The surface this binder covered was a short helix and a patch of neighbouring loops on a mismatch-specific DNA glycosylase from Alphaproteobacteria. Its centre was largely nonpolar, with charged side chains around the rim. Every structure and outcome here was computed, and no binding was measured.

Here is the target: MSILPDILAPGLDVVFCGSAAGAVSARVGAYYAGPGNRFWPTLTRVGLTPVELPPERFRELPNYGLGLTDLCQTASGADAALPAGGDDPAALAAKMRRYTPRVLAFVGKRPAKVFLGSRQVVTGRQPESPFPDIDVFVLPSPSGAARGSWDLAPWQELAAHVGRHRSHPAGDTP

And here is the starting design, a 72-residue minibinder: NRAGQRRLFAFMRREVRAAAARGYSDEDLNDYYRFRFKVTARQIDPSLSDEEIARLYEIFLDALKAEDDDDN

A model of the two together, with the target as the first chain:
């Protein structure tokens, strides 16, 4: 029984995968709803959404080619408080095979370390992917608790990457 | 080393079996397991080449199939 629903469909540009819902997000039933969370304004800041959505409208993200999931879907809270058996990397892998987004973007280093099996990860585009047709990004956490380690640059790199993949003939102008 | 390779197989067997217990087939997750095997192998023995790791993965898959046959 998942605390937040997956927002997945075939052909998305990016699926964002966090560690688990924070306490506020779990309580209100919406992704990245905690005070000070930069997720929603950052999507607009880097051009992944044309307007800033409030957290409660997270189900609209597929309209913009974006999806949402978490590595641990059965518990909530800060990374340090999560139960050892809550992460489900096999489920994430199965979802990637089923939905095949262009990018799997980890929100924070913890879910990336768990899924990739890496002791250390650097934010940005990863040099290797478990999936032949899916690029992997690791992004700084937008959580208010991660304020001191915030860096917009990997989010900008993601947005630029998505734009290059979706380039159309020169006749398409904004 | 040989002790590291035994740890690699034991670790990966546990991961594959846990996923199977949750209903995921090996076929659905083969790309992921190949990747995880490679990452773990490099951590245990950084001297392994990609070719050596690929060969070890095939040996690992054969060992899993043998265990499945014994269980049935």
């Amino acid at each position: 029984m998942s605390i937040l629903p997956d927002i997945l469909a075939p052909g998305l540009d990016v699926v964002f995968c966090g560690s688990a819902a924070g306490a506020v997000s779990a309580r209100v039933g919406a992704y990245y709803a905690g005070p000070g969370n930069r997720f929603w304004p950052t999507l607009t800041r880097v051009g992944l959404t044309p307007v800033e959505l409030p957290p409660e409208r997270f189900r609209e993200l597929p309209n913009y080619g974006l999806g949402l999931t978490d590595l641990c879907q059965t518990a909530s809270g800060a990374d340090a408080a999560l139960p050892a058996g809550g992460d489900d990397p096999a489920a994430l892998a199965a979802k990637m095979r089923r939905y095949t987004p262009r990018v799997l973007a980890f929100v924070g280093k913890r879910p990336a370390k768990v899924f990739l099996g890496s002791r250390q990860v650097v934010t940005g585009r990863q040099p290797e992917s478990p999936f032949p047709d899916i690029d992997v990004f690791v992004l700084p956490s937008p959580s208010g608790a991660a304020r001191g380690s915030w860096d917009l640059a990997p989010w900008q790199e993601l947005a630029a990457h998505v734009g290059r993949h979706r380039s159309h003939p020169a006749g398409d102008t904004p | 080393n040989r002790a590291g390779q035994r740890r690699l197989f034991a670790f990966m067997r546990r991961e594959v079996r846990a996923a199977a217990a949750r209903g995921y087939s090996d076929e659905d997750l083969n790309d992921y397991y190949r990747f995880r095997f490679k990452v773990t192998a490099r951590q245990i023995d950084p001297s392994l080449s990609d070719e050596e790791i690929a060969r070890l993965y095939e040996i690992f898959l054969d060992a899993l199939k043998a265990e499945d046959d014994d269980d049935n």

The binder's second helix made most of the contacts, laying L29, Y32 and F35 across the nonpolar centre. At one edge, binder R22 formed a salt bridge with target D88, and at the other, binder K38 and R42 paired with target E128. Every mutation was in the binder, and each variant was built from the working design, the best one so far.

We begin with R22S+Y24W+K38I, under which predicted affinity fell steeply. R22 and K38 had bridged to target D88 and E128, while the loop residue Y24 had rested on target A90, A91 and A94. The variant had no reliable pose, so we can only infer that losing both positive charges, perhaps with crowding from tryptophan, was costly.

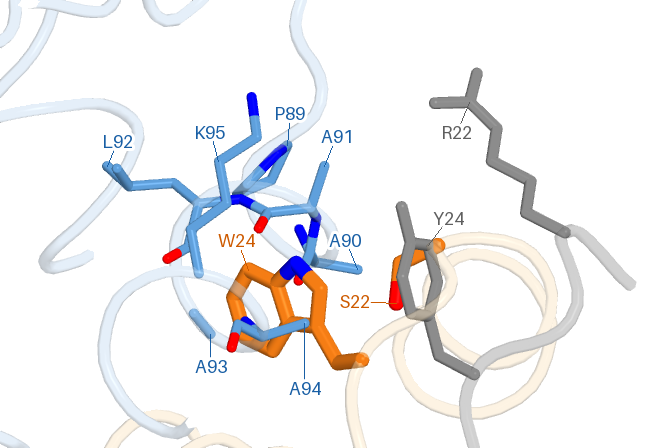
Y24W and R22S overlaid on the earlier pose near target A90, A91 and A94, with old side chains gray, new ones orange and target residues blue. Here and below, any dashes link polar atoms that lie close in one sampled model; only those that persist from model to model count as bonds in the text.

The R2L+E27R+Y33R variant was predicted to perform on par with the working design. Binder positions 2 and 33 made no lasting contact before or after. E27 had only grazed target R97, and arginine put a like charge nearby, apparently tolerable at this fringe.

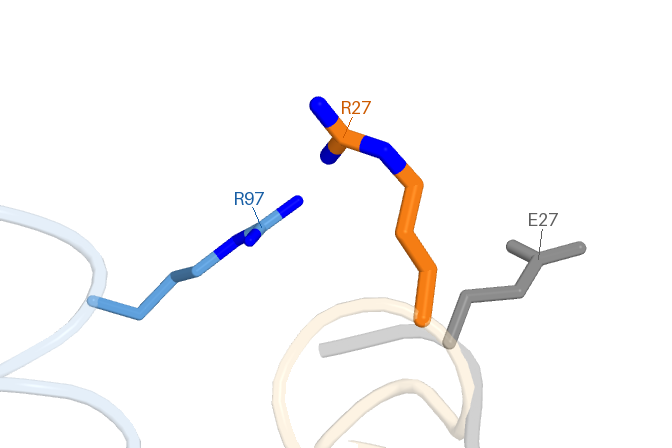
E27R beside target R97.

With R22N+F35N+V39Y, computed affinity sank far below that of the working design. R22 had paired with target D88, V39 had sat against G117, and F35 had covered L116, E128, S129 and P130. No dependable pose emerged. Asparagine supplies neither arginine's charge nor phenylalanine's broad greasy face, and tyrosine may have been too bulky against the target backbone.

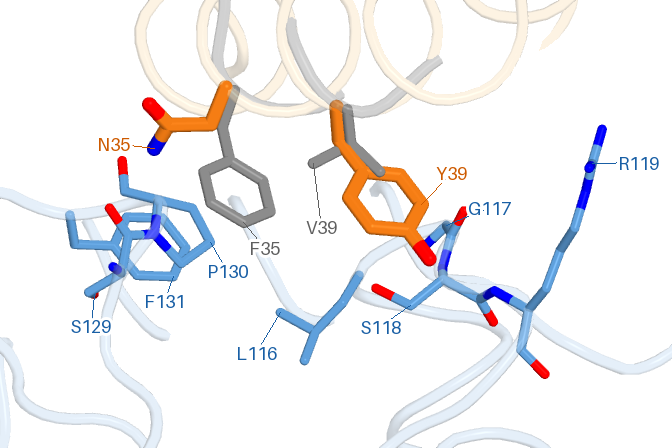
V39Y and F35N overlaid on the earlier pose near target L116, G117, S129 and P130.

Under L29R+R42S, predicted affinity went down. In the second helix, L29 had nestled against target A90, A93 and A94, whereas arginine merely brushed A90. Alanine methyl groups offer a charge little in return. Serine at 42 also lost the bridge to target E128, and a new hydrogen bond from binder Q43 to the target's R119 backbone evidently did not compensate.

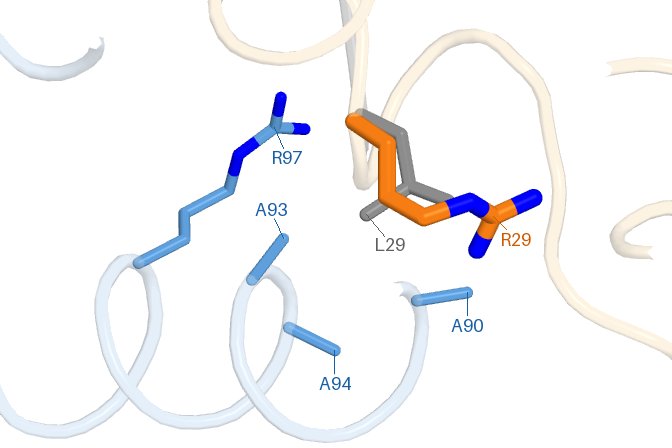
L29R beside target A90, A93, A94 and R97.

The A20Q+Y24H+D26N variant was predicted to outperform the working design, and it took over that role. Histidine at 24 kept target A90 and A91 but let go of A94, while positions 20 and 26 stayed off the interface. Binder D28 gained a hydrogen bond to target R97 involving backbone, and Q43 gained one to the R119 backbone. The binder may have settled differently, but no single mutation can take the credit.

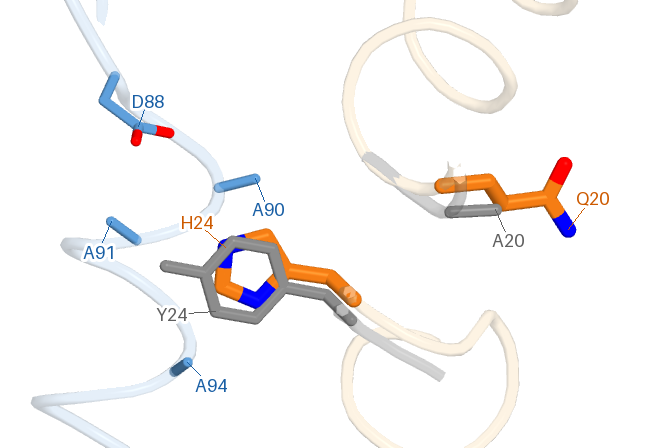
Y24H and A20Q, with target D88, A90, A91 and A94.

For L29D+F35N, modelled affinity dropped far below that of the new working design. L29 had covered the target's alanines and F35 the patch around L116 and P130; their replacements yielded no trustworthy pose. Burying polar groups on such surfaces strips away water without offering good partners, a likely explanation here.

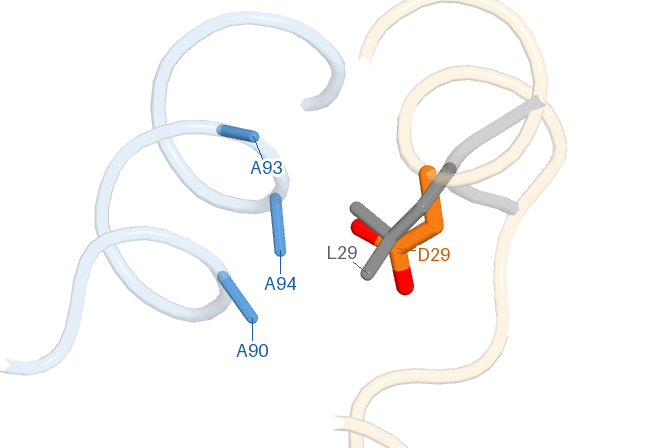
L29D overlaid on the earlier pose near target A90, A93 and A94.

Under V39A+Q43E, predicted affinity declined. Alanine still touched target G117, as valine had. Q43, however, had hydrogen-bonded to the backbone of target G117 and R119, and glutamate only skimmed that loop. Glutamine's amide can donate hydrogen bonds and a carboxylate cannot, which may explain the loss, though the smaller alanine could have contributed.

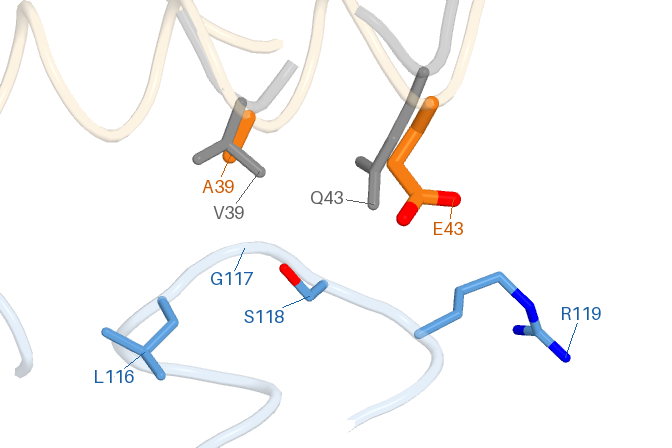
Q43E and V39A beside target L116, G117, S118 and R119.

The E15M+A63Q variant performed better in the prediction and became the working design. Neither position, in the first and third helices respectively, held a contact with the target before or after. Binder D28 now packed against target R97, while the two hydrogen bonds gained earlier disappeared. These contacts do not explain the improvement.

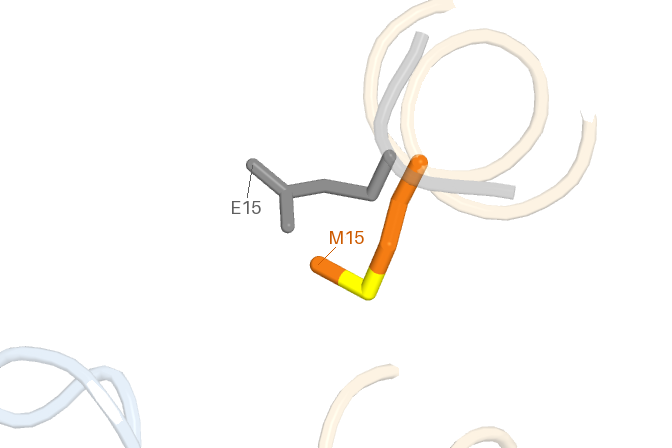
E15M, with no target residue close enough to draw.

With D50N+Y57F+L64V, computed affinity stayed about level, so the working design stood. All three positions lay in the third helix, and neither old nor new side chains engaged the target.

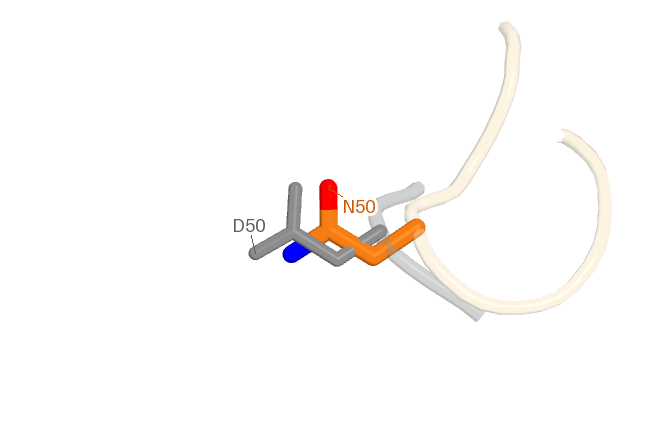
D50N, with no target residue within drawing range.

Under D28R+R36L, predicted affinity decreased. Binder D28 had formed a salt bridge with target R97; arginine managed a backbone hydrogen bond but reversed the charge. R36 had lain along target L116 and G117, which the shorter leucine scarcely reached. Either change could have hurt, despite extra contacts from binder Q43 to target S118 and R119.

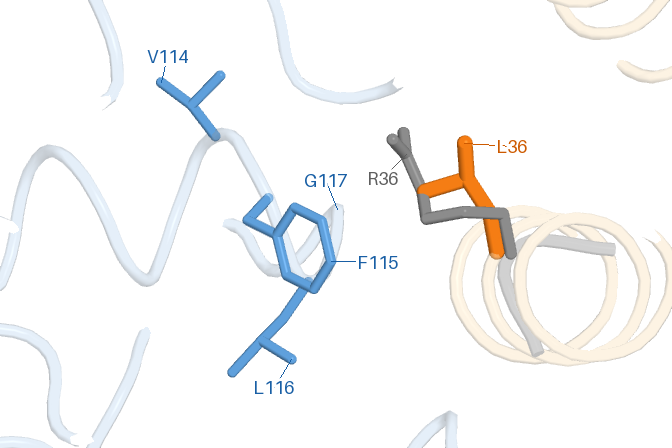
R36L beside target F115, L116 and G117.

The E27D+Y32M+K38E variant was predicted to perform far worse than the working design. E27 had been marginal, but Y32 had packed against target P89, A93, F115 and P130 and hydrogen-bonded to the F115 backbone. Methionine has neither its ring nor its hydroxyl, and K38E swapped the partner of target E128 for a like charge. With no convincing pose, both remain plausible causes.

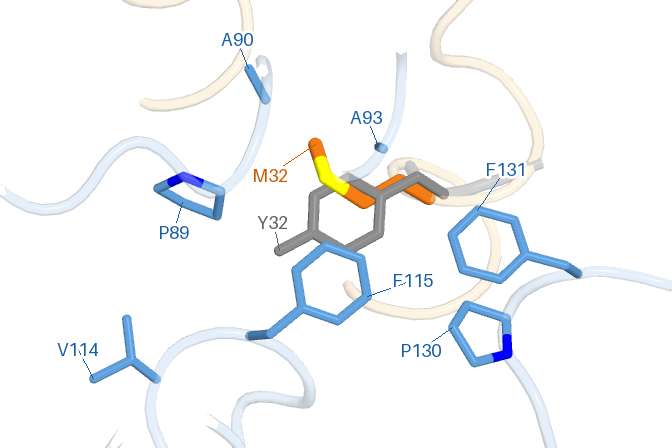
Y32M overlaid on the earlier pose near target P89, A93, F115 and P130.

For Y57F+D62A, modelled affinity remained roughly level with the working design. Both third-helix positions stayed clear of the target, so removing a hydroxyl and a charge presumably cost the interface nothing.

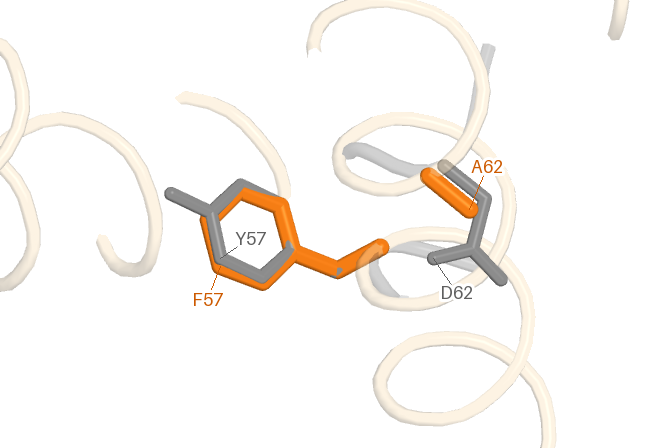
Y57F and D62A, with no target residue near enough to show.

Under A18S+Y57F+D71A, predicted affinity held about steady. None of these positions had a stable target contact in either form. Binder E27 picked up a backbone hydrogen bond with target R97, without evident benefit, and the working design was kept.

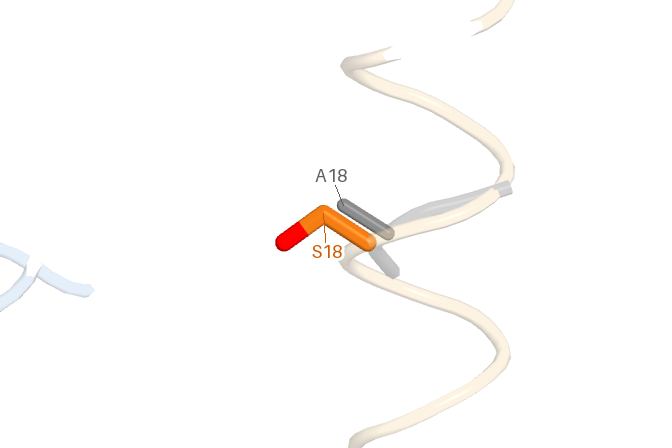
A18S, with no target residue close enough to appear.

The R22L+D28H+V39A variant fared far worse in the prediction. R22 had bridged to target D88 and hydrogen-bonded to the G85 backbone, whereas leucine hardly touched D88. Histidine at 28 stayed against target R97 without the salt bridge, and alanine at 39 only grazed L116 and G117. Binder H24 gained a hydrogen bond to D88, apparently too little to offset two lost charge pairs and looser packing.

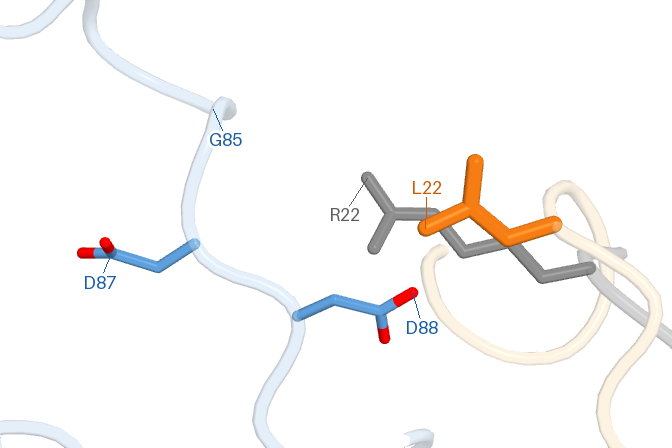
R22L beside target G85, D87 and D88.

With E27K+D28F+R36L, computed affinity fell well below that of the working design. Lysine at 27 lost the faint contact with target R97, phenylalanine at 28 gave up the salt bridge to it, and leucine at 36 again barely met the target. Binder L29 also slipped off target A94. Binder M15, H24 and D31 found new contacts with target P89, D88 and R97 respectively, suggesting a rearrangement that could not replace what was lost.

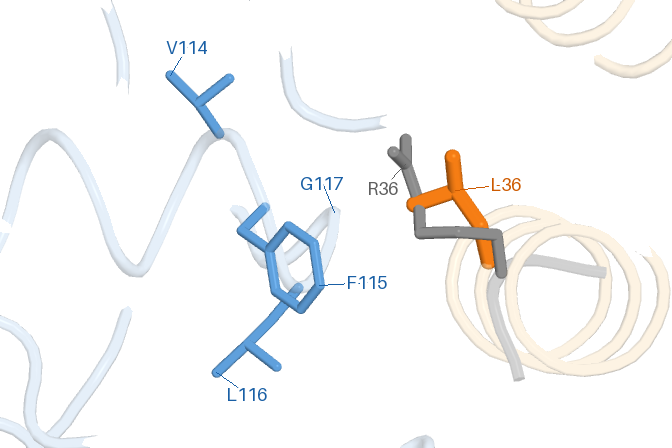
R36L with target V114, F115, L116 and G117.

The best design overall therefore carried E15M+A20Q+Y24H+D26N+A63Q, with a confidently modelled interface and better predicted binding than the start.

Here is its sequence: NRAGQRRLFAFMRRMVRAAQARGHSNEDLNDYYRFRFKVTARQIDPSLSDEEIARLYEIFLDQLKAEDDDDN

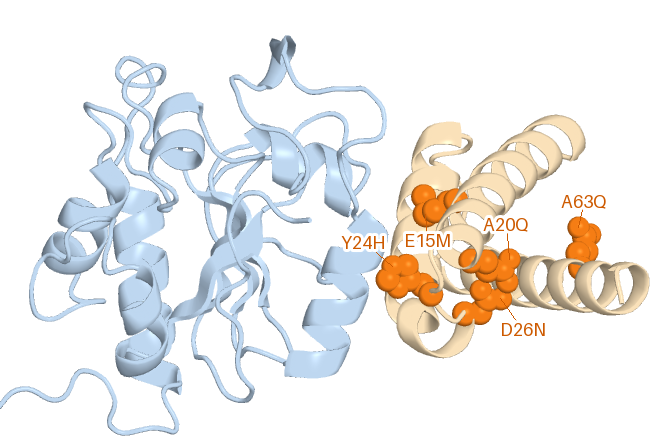
The final complex, with the target pale blue, the binder pale orange and side chains that differ from the start as orange spheres.

So what did this target want? Mutations always came in groups, so each preference is an inference. The predictions favored a hydrophobic centre on the binder's second helix: leucine at 29 on the target's alanines, tyrosine at 32 reaching the F115 backbone, and phenylalanine at 35 over L116 and P130. Around it they favored complementary charges, with binder R22 facing target D88, D28 facing R97, and K38 and R42 facing E128.

Along the target's G117 loop, they favored a long arginine at binder position 36, a compact valine at 39 and a hydrogen-bond donor such as glutamine at 43. Histidine suited the loop at 24, and the third helix tolerated varied substitutions. What the predictions argued against was putting charged or small polar side chains in the centre, removing or reversing the paired charges at the rim, and shortening the side chains that reached the loop.